The target is an ArnR1-like winged helix-turn-helix domain-containing protein from a Candidatus Woesearchaeota archaeon, possibly just one domain of it. The site combines its N-terminal helix, a nearby helix and loop, and its C-terminus. The binder is a 125-residue nanobody. All structures and binding effects described here are computed, and none has been measured.

Target sequence: MKEAFKATILEFLLKKNCIGGAHTPLDRVKSCIELHSKQDKKEFEQALDELVKENWVISASKRTGKGTDTHLSLNPRTLNQISEYLRTH

Starting nanobody: QVQLQESGGGLVQAGGSLRLSCAASGRTDSIGGMGWFRQAPGKEREFVATIKWSDGKTYYTDSVKGRFTISRDNAKNTVYLQMNSLKPDDTAVYYCAALRLGIKDVKDAENYSYWGQGTQVTVSS

Here is the predicted structure of the unmutated complex.
């Protein structure tokens, strides 16, 4: 389940060309991904945390007029590893 | 990786019926839904129907509503497309496709991660 969400997040970002400085808000990613249960939400957050810890996904906090907003992009240095992961998942 | 295998295509007279099947194998626990697209010669691939795993909800393009029914075998990773009242305009190669877990928009082919080889459906007048 968590591995499936890792693949979903990676492929979403790759298909939208969110790489390096080309980032997208986390809320936009969440709006495009269907999370039906508390367990799904927990597993999504765990998948995202792992991708950031592995340095495959860059997570940056950006200050807005109403607070801090999280943005995501793929780490360009890990694109080969990401592509291989998606090929086998 | 997920492999998709279609079957059930063929030649049928207008007004007739046909049932397509698509069986998924491999890492099927990563599938969030399965469905069908079709492509007629010289045309772009178009959405036909999809069923989601999460809630069993079905989606259809307008031109097939009331004539086509998508269903899933709960014991298998197999979907079926029952095609009734077939018209010559339904003639196309039909492709099975699968969504990853969590993908919301079912009508955009770009959102589908796995594709079958296609099966020909020909409806004669």
């Amino acid at each position: 389940m968590k591995e499936a969400f890792k693949a979903t997040i990676l492929e979403f970002l790759l298909k939208k060309n969110c790489i390096g400085g080309a980032h997208t808000p986390l809320d936009r990613v969440k709006s495009c991904i269907e999370l039906h249960s508390k367990q799904d939400k927990k597993e999504f957050e765990q998948a995202l945390d792992e991708l950031v810890k592995e340095n495959w996904v860059i997570s940056a906090s950006k200050r807005t007029g109403k607070g801090t907003d999280t943005h995501l992009s793929l780490n360009p240095r890990t694109l080969n590893q990401i592509s291989e992961y998606l090929r086998t998942h | 990786q997920v492999q998709l295998q279609e079957s059930g295509g063929g030649l049928v007279q207008a007004g007739g019926s046909l049932r397509l099947s698509c069986a998924a194998s491999g890492r099927t626990d990563s599938i969030g839904g399965m469905g069908w697209f079709r492509q007629a010669p010289g045309k772009e691939r178009e959405f036909v129907a999809t069923i989601k795993w999460s809630d069993g909800k079905t989606y259809y393009t307008d031109s097939v509503k009331g004539r086509f029914t998508i269903s899933r075998d709960n014991a298998k990773n197999t979907v079926y497309l029952q095609m009734n009242s077939l018209k010559p305009d339904d003639t196309a190669v039909y492709y099975c496709a699968a969504l990853r877990l969590g993908i919301k928009d079912v009508k955009d082919a770009e959102n589908y991660s796995y594709w079958g080889q296609g099966t020909q459906v020909t409806v004669s007048s």

Numbering runs sequentially along each chain rather than following an antibody scheme. Mutations are always in the binder, and the residues they contact belong to the target. Initially, the binder's CDR3 stretches from target Met1 to Lys15 and across Ser31 to Glu34. CDR2 sits by target Glu34 and His36, and CDR1 by His89. Each mutant is compared with the parent sequence, the best design up to that point.

The first mutant combines K52A in CDR2 with R100N in CDR3. Lys52 forms a salt bridge with target Glu34, while Arg100 forms one with Glu11, rests on Ala7 and hydrogen-bonds to the His89 backbone. The pair is predicted to destabilize the complex greatly. No reliable pose emerges, plausibly because both acidic residues lose their partners.

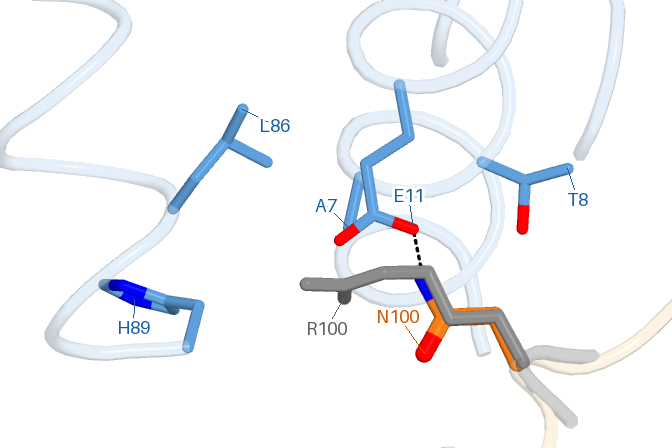
R100N near target Ala7, Glu11 and His89, with the old side chain gray, the new one orange and target residues blue. Here and below, any dashes link polar atoms that lie close in one sampled model; the text goes by what most predictions agree on, which may be fewer bonds.

D55G changes a CDR2 aspartate close to the like-charged Glu34, and I103Y a CDR3 isoleucine lying on Thr8. This mutant comes out behind in the prediction. Gly55 makes no lasting contact, while Tyr103 packs against Thr8 and Phe12 and hydrogen-bonds to Glu11, Lys15 and the Phe12 backbone. These apparent gains leave the setback unexplained.

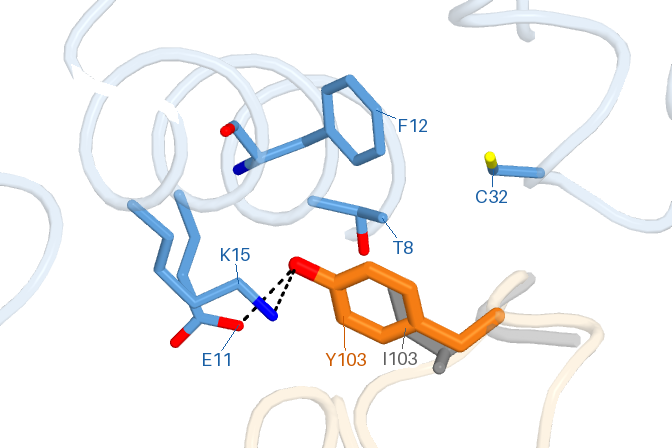
I103Y with target Thr8, Glu11, Phe12 and Lys15.

L101P and N111T both lie in CDR3. Leu101 covers target Met1, Ala4 and Phe5, with a backbone hydrogen bond to Thr8, and Asn111 grazes Lys15. The mutant comes out ahead in the prediction and becomes the parent sequence. Pro101 keeps only Met1 and Ala4, Thr111 has no steady partner, and binder Ile103 eases off Thr8. Proline may stiffen the loop usefully, though either mutation could be responsible.

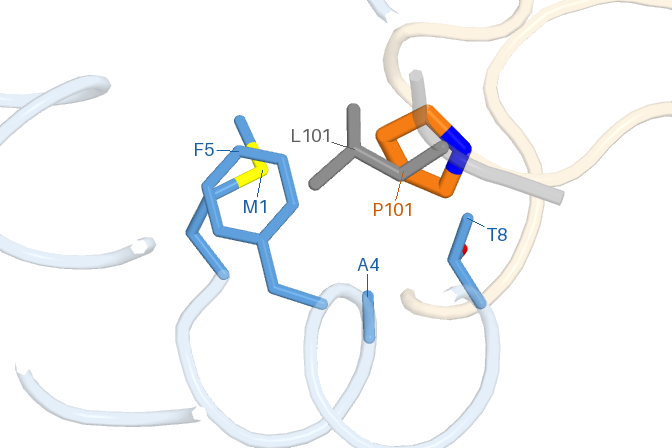
L101P beside target Met1, Ala4, Phe5 and Thr8.

S30V in CDR1 and Y114S in CDR3 both border target His89: Ser30 brushes it, and Tyr114 packs against it and hydrogen-bonds to its backbone. The prediction puts this mutant far behind. Val30 now rests on His89, but Ser114 makes no steady contact and binder Pro101 leaves Met1 and Ala4. Losing the aromatic ring may unsettle CDR3.

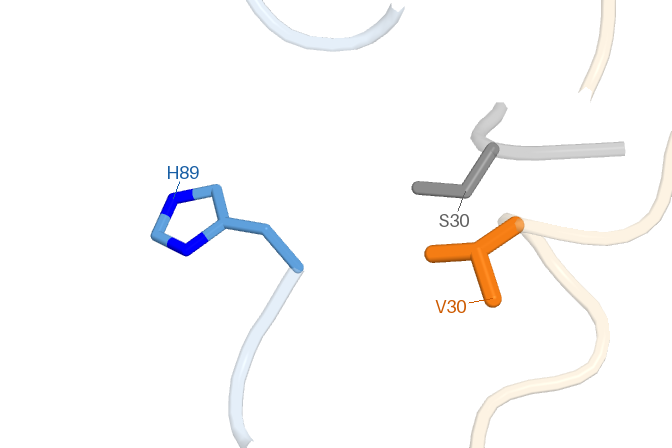
S30V next to target His89.

S54L replaces a CDR2 serine that skims Glu34, and S113N a CDR3 serine hydrogen-bonded to Glu11. Strong destabilization of the complex is predicted, with no dependable pose. Leucine may suit the acidic surroundings poorly, or asparagine may be too long to preserve the Glu11 bond.

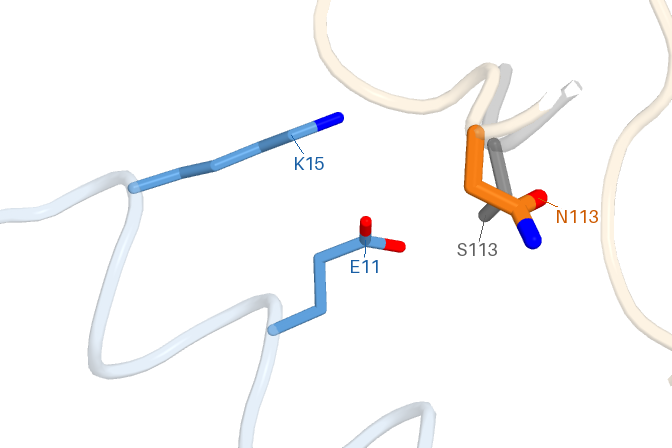
S113N with target Glu11 and Lys15.

D29S in CDR1 is paired with S54N, at positions that only graze Ala4 and Glu34, respectively. The prediction is essentially level, and the parent sequence stays. Ser29 has no steady contact and Asn54 still just reaches Glu34, suggesting that both positions are peripheral.

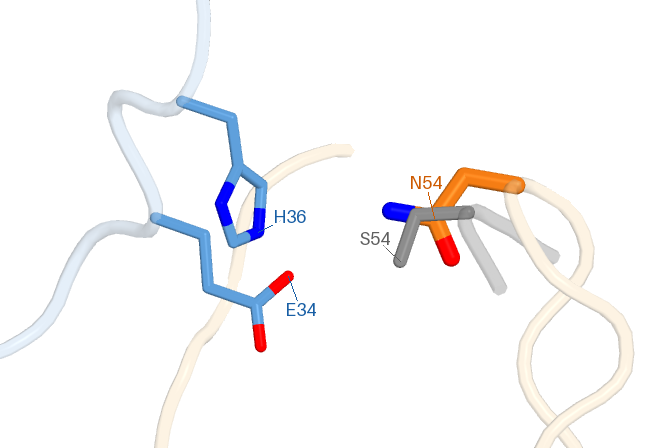
S54N near target Glu34 and His36.

S54V alters the same light contact with Glu34, while R100L replaces the arginine engaging Ala7, Glu11 and His89. This mutant falls far behind in the prediction and has no trustworthy pose. Leucine can offer neither the salt bridge nor the side-chain hydrogen bond, a likely cause, although valine may contribute.

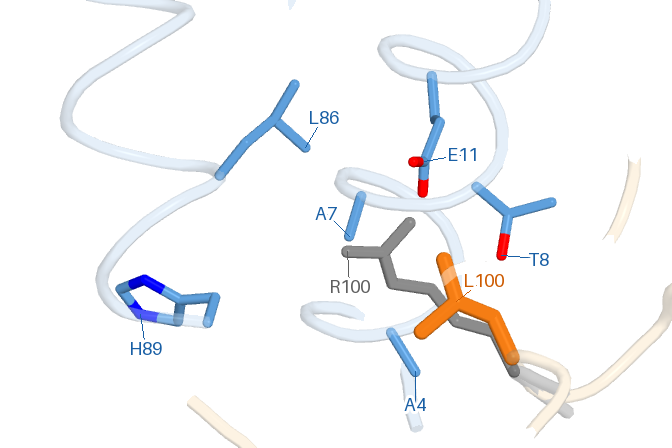
R100L among target Ala7, Thr8, Glu11 and His89.

Y112G and Y114R exchange CDR3 tyrosines, the former bonded through its backbone to Lys15 and the latter lying against His89. They are predicted to destabilize the complex severely, and the pose is uncertain. Glycine retains the backbone groups, so the rings may matter for supporting the loop.

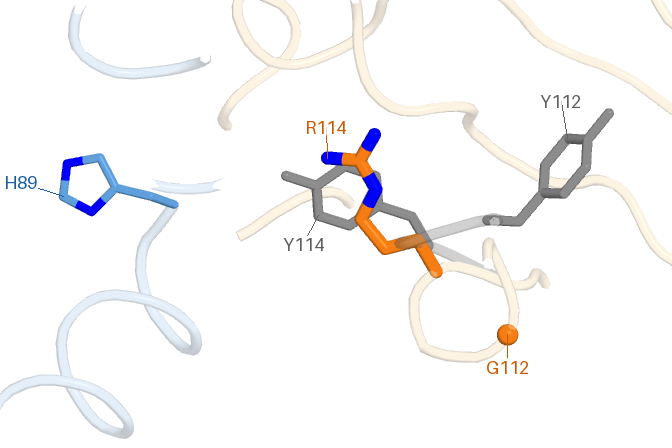
Y114R and Y112G laid onto the earlier design's pose, with target His89.

D29S, at the faint Ala4 contact, returns with E110I in CDR3, where Glu110 makes a backbone hydrogen bond to Lys15. The pair is predicted to stabilize the complex and is carried forward. Ser29 again lacks a partner, while Ile110 keeps the bond and packs against Lys15 and Lys16. Lysine's long hydrocarbon stem can accommodate a nonpolar neighbor, making E110I the likelier contributor, though it is not tested alone.

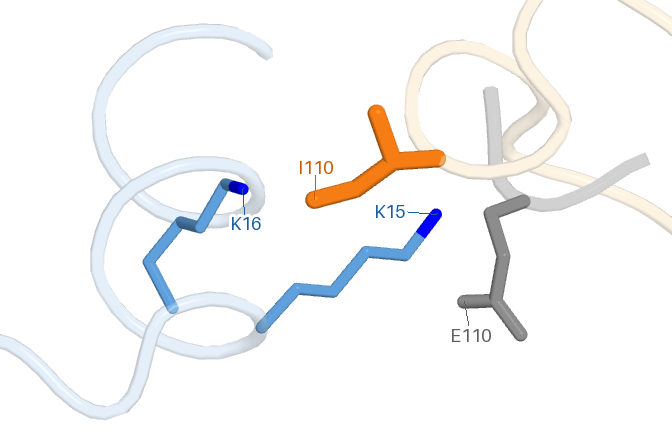
E110I against target Lys15 and Lys16.

S54N now changes a serine with no steady contact, and I103L an isoleucine lightly touching Thr8, Cys32 and Glu34. In the prediction, the mutant comes out far behind. Asn54 hydrogen-bonds to Glu34 and Leu103 packs on Thr8, while binder Asp105 loses its packing on Cys32. Since S54N appeared harmless earlier, suspicion falls on leucine, whose different branching may shift the loop.

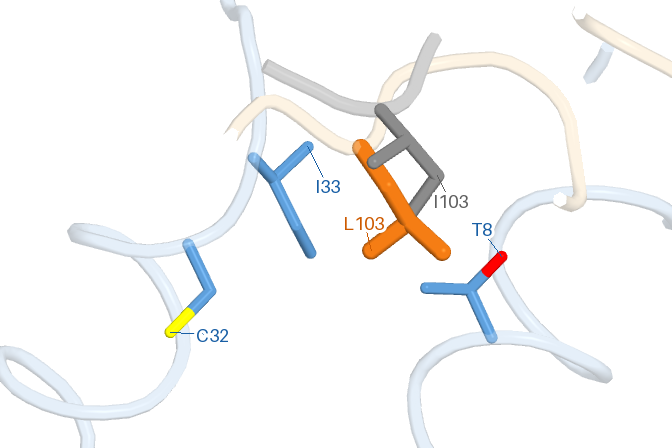
I103L with target Thr8, Cys32 and Ile33.

I103L, at the same light contacts, is next combined with D108T, at a CDR3 position without a steady partner. This pairing is predicted to destabilize the complex. Thr108 stays unengaged and Leu103 again presses on Thr8, while binder Asp105 releases Cys32 and Ile110 releases Lys16. The recurring pattern supports a shifted loop.

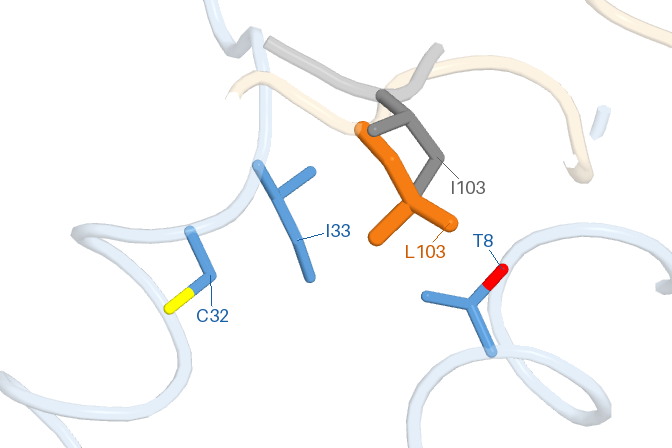
I103L beside target Thr8, Cys32 and Ile33.

D105S replaces a CDR3 aspartate packed on Cys32, and Y114F removes the tyrosine hydroxyl from a residue hydrogen-bonded to the His89 backbone. The prediction places this mutant ahead, making it the parent sequence. Ser105 skims Ser31 and Cys32, Phe114 has no steady contact, and binder Ser30 now bonds to the His89 backbone. The hydroxyl appears dispensable when the ring remains, but the contacts do not clearly explain the gain.

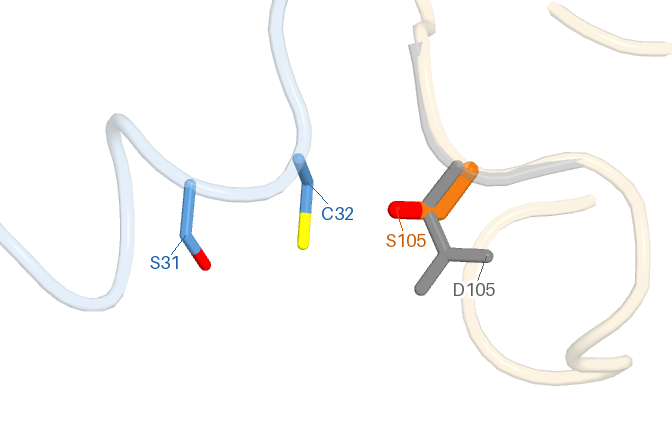
D105S near target Ser31 and Cys32.

R100L again removes the partner of Ala7, Glu11 and His89, this time with G102L, where glycine makes a backbone-to-backbone hydrogen bond with Glu34. The mutant is predicted to destabilize the complex heavily and finds no convincing pose. Losing arginine could suffice, and a side chain at 102 may also crowd the backbone pairing.

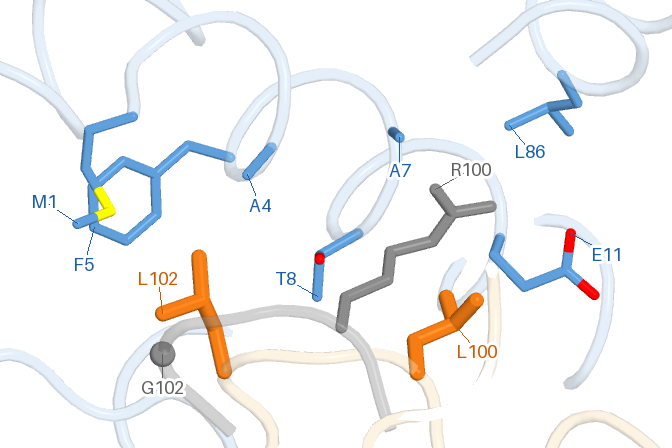
G102L and R100L with target Ala4, Phe5, Ala7, Thr8 and Glu11.

S30H changes the serine bonded to the His89 backbone, and S105Y the one skimming Ser31 and Cys32. Predicted stability is about unchanged, so the parent sequence stands. His30 keeps the bond and packs on Ala4 and His89, and Tyr105 rests on Cys32. Binder Ile110 loses its packing on Lys15 and Lys16, perhaps cancelling those gains.

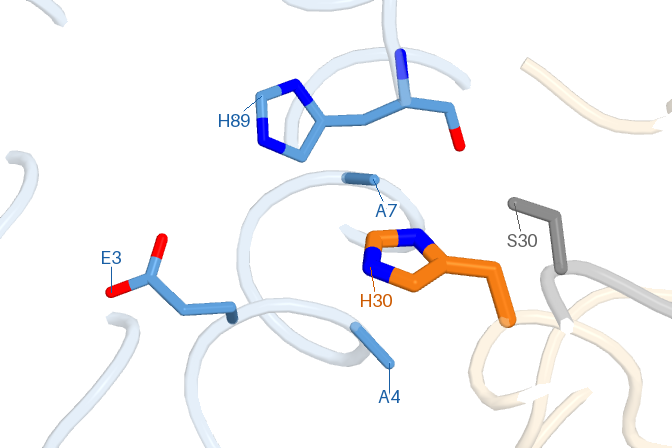
S30H with target Ala4 and His89.

K52H and T111Q replace a lysine now barely reaching Glu34 and a threonine now packed on Cys32. The mutant lands far behind in the prediction. His52 still grazes Glu34, but Gln111 trades Cys32 for a faint contact with Lys15, and binder Ile110 stops packing on both lysines. The longer glutamine may disturb this end of CDR3, though losing Lys52 could also matter.

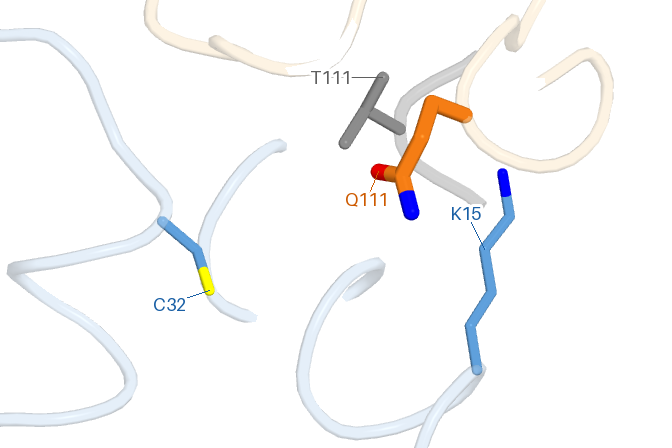
T111Q with target Lys15 and Cys32.

K52Q changes that same lysine near Glu34, alongside K104R in CDR3, where Lys104 pairs its backbone with Cys32 and lies across Ile33 and Glu34. A large destabilization of the complex is predicted. Gln52 has no steady contact, and Arg104 moves to His36 and a salt bridge with Asp40. Binder positions 102 and 104 both lose their backbone pairing, which probably outweighs the new bridge.

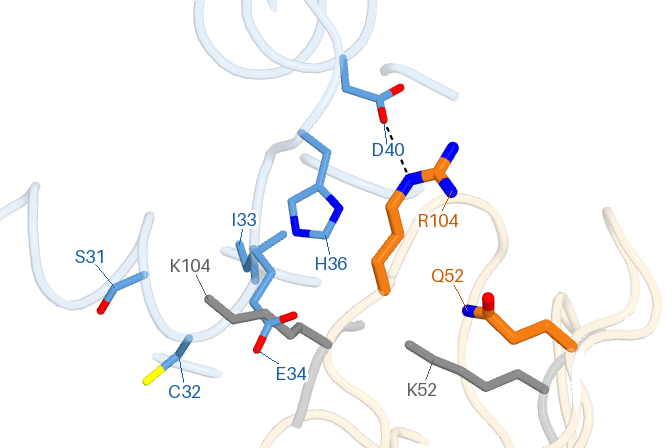
K104R and K52Q with target Cys32, Ile33, Glu34, His36 and Asp40.

K52R and I103L revisit the light contacts of Lys52 with Glu34 and of Ile103 with Thr8, Cys32 and Glu34. This mutant comes out far behind in the prediction. Arg52 forms a salt bridge with Glu34, but binder Asp55 also approaches that like charge, and Leu103 once more packs on Thr8. Repulsion, a shifted loop or both may be at work.

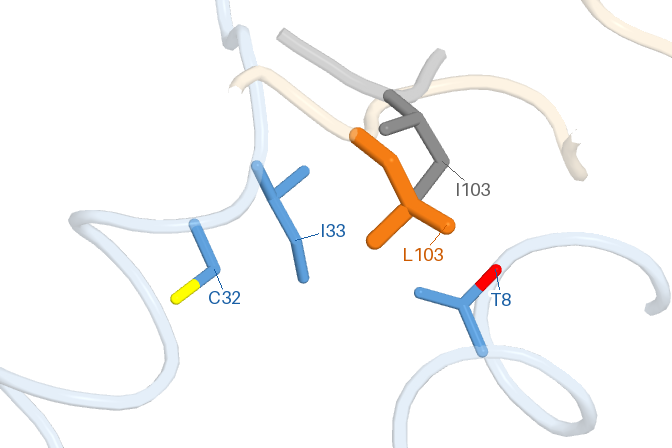
I103L alongside target Thr8, Cys32 and Ile33.

The best design carries D29S, L101P, D105S, E110I, N111T and Y114F. It comes out far ahead of the start in the prediction, with a confidently modelled interface.

Final nanobody: QVQLQESGGGLVQAGGSLRLSCAASGRTSSIGGMGWFRQAPGKEREFVATIKWSDGKTYYTDSVKGRFTISRDNAKNTVYLQMNSLKPDDTAVYYCAALRPGIKSVKDAITYSFWGQGTQVTVSS

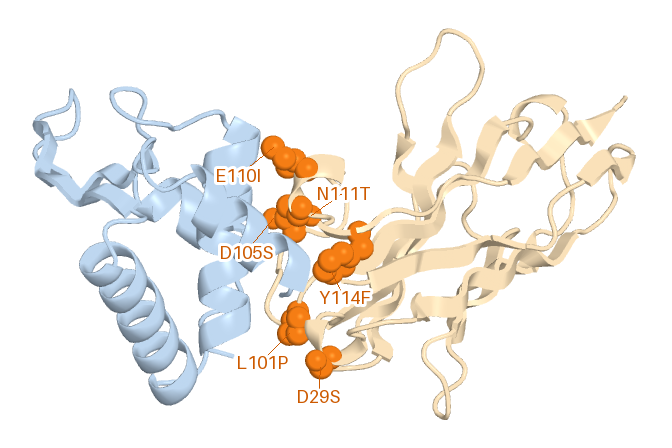
The final complex, with the target pale blue, the binder pale orange and side chains that differ from the start as orange spheres.

For this target, the predictions favor an interface carried by CDR3. Binder Arg100 supplies a long, positive side chain for target Glu11 and the His89 backbone, and the small hydroxyl-bearing Ser113 also bonds to Glu11. Gly102 and Lys104 pair their backbones with target Glu34 and Cys32. Around them, the predictions favor proline at 101 against Met1, nonpolar isoleucine at 110 against Lys15 and Lys16, compact threonine at 111 against Cys32, and aromatic rings at 112 and 114. Binder positions 30 and 105 appear to tolerate larger residues.

The predictions argue against replacing binder Arg100, Lys52 or Ile103, or putting a nonpolar side chain at 54, although each was tried only alongside another mutation. Extra packing on target Thr8 and new salt bridges bring no predicted benefit in these mutants, so preserving the shape and backbone bonds of CDR3 looks more useful than adding contacts.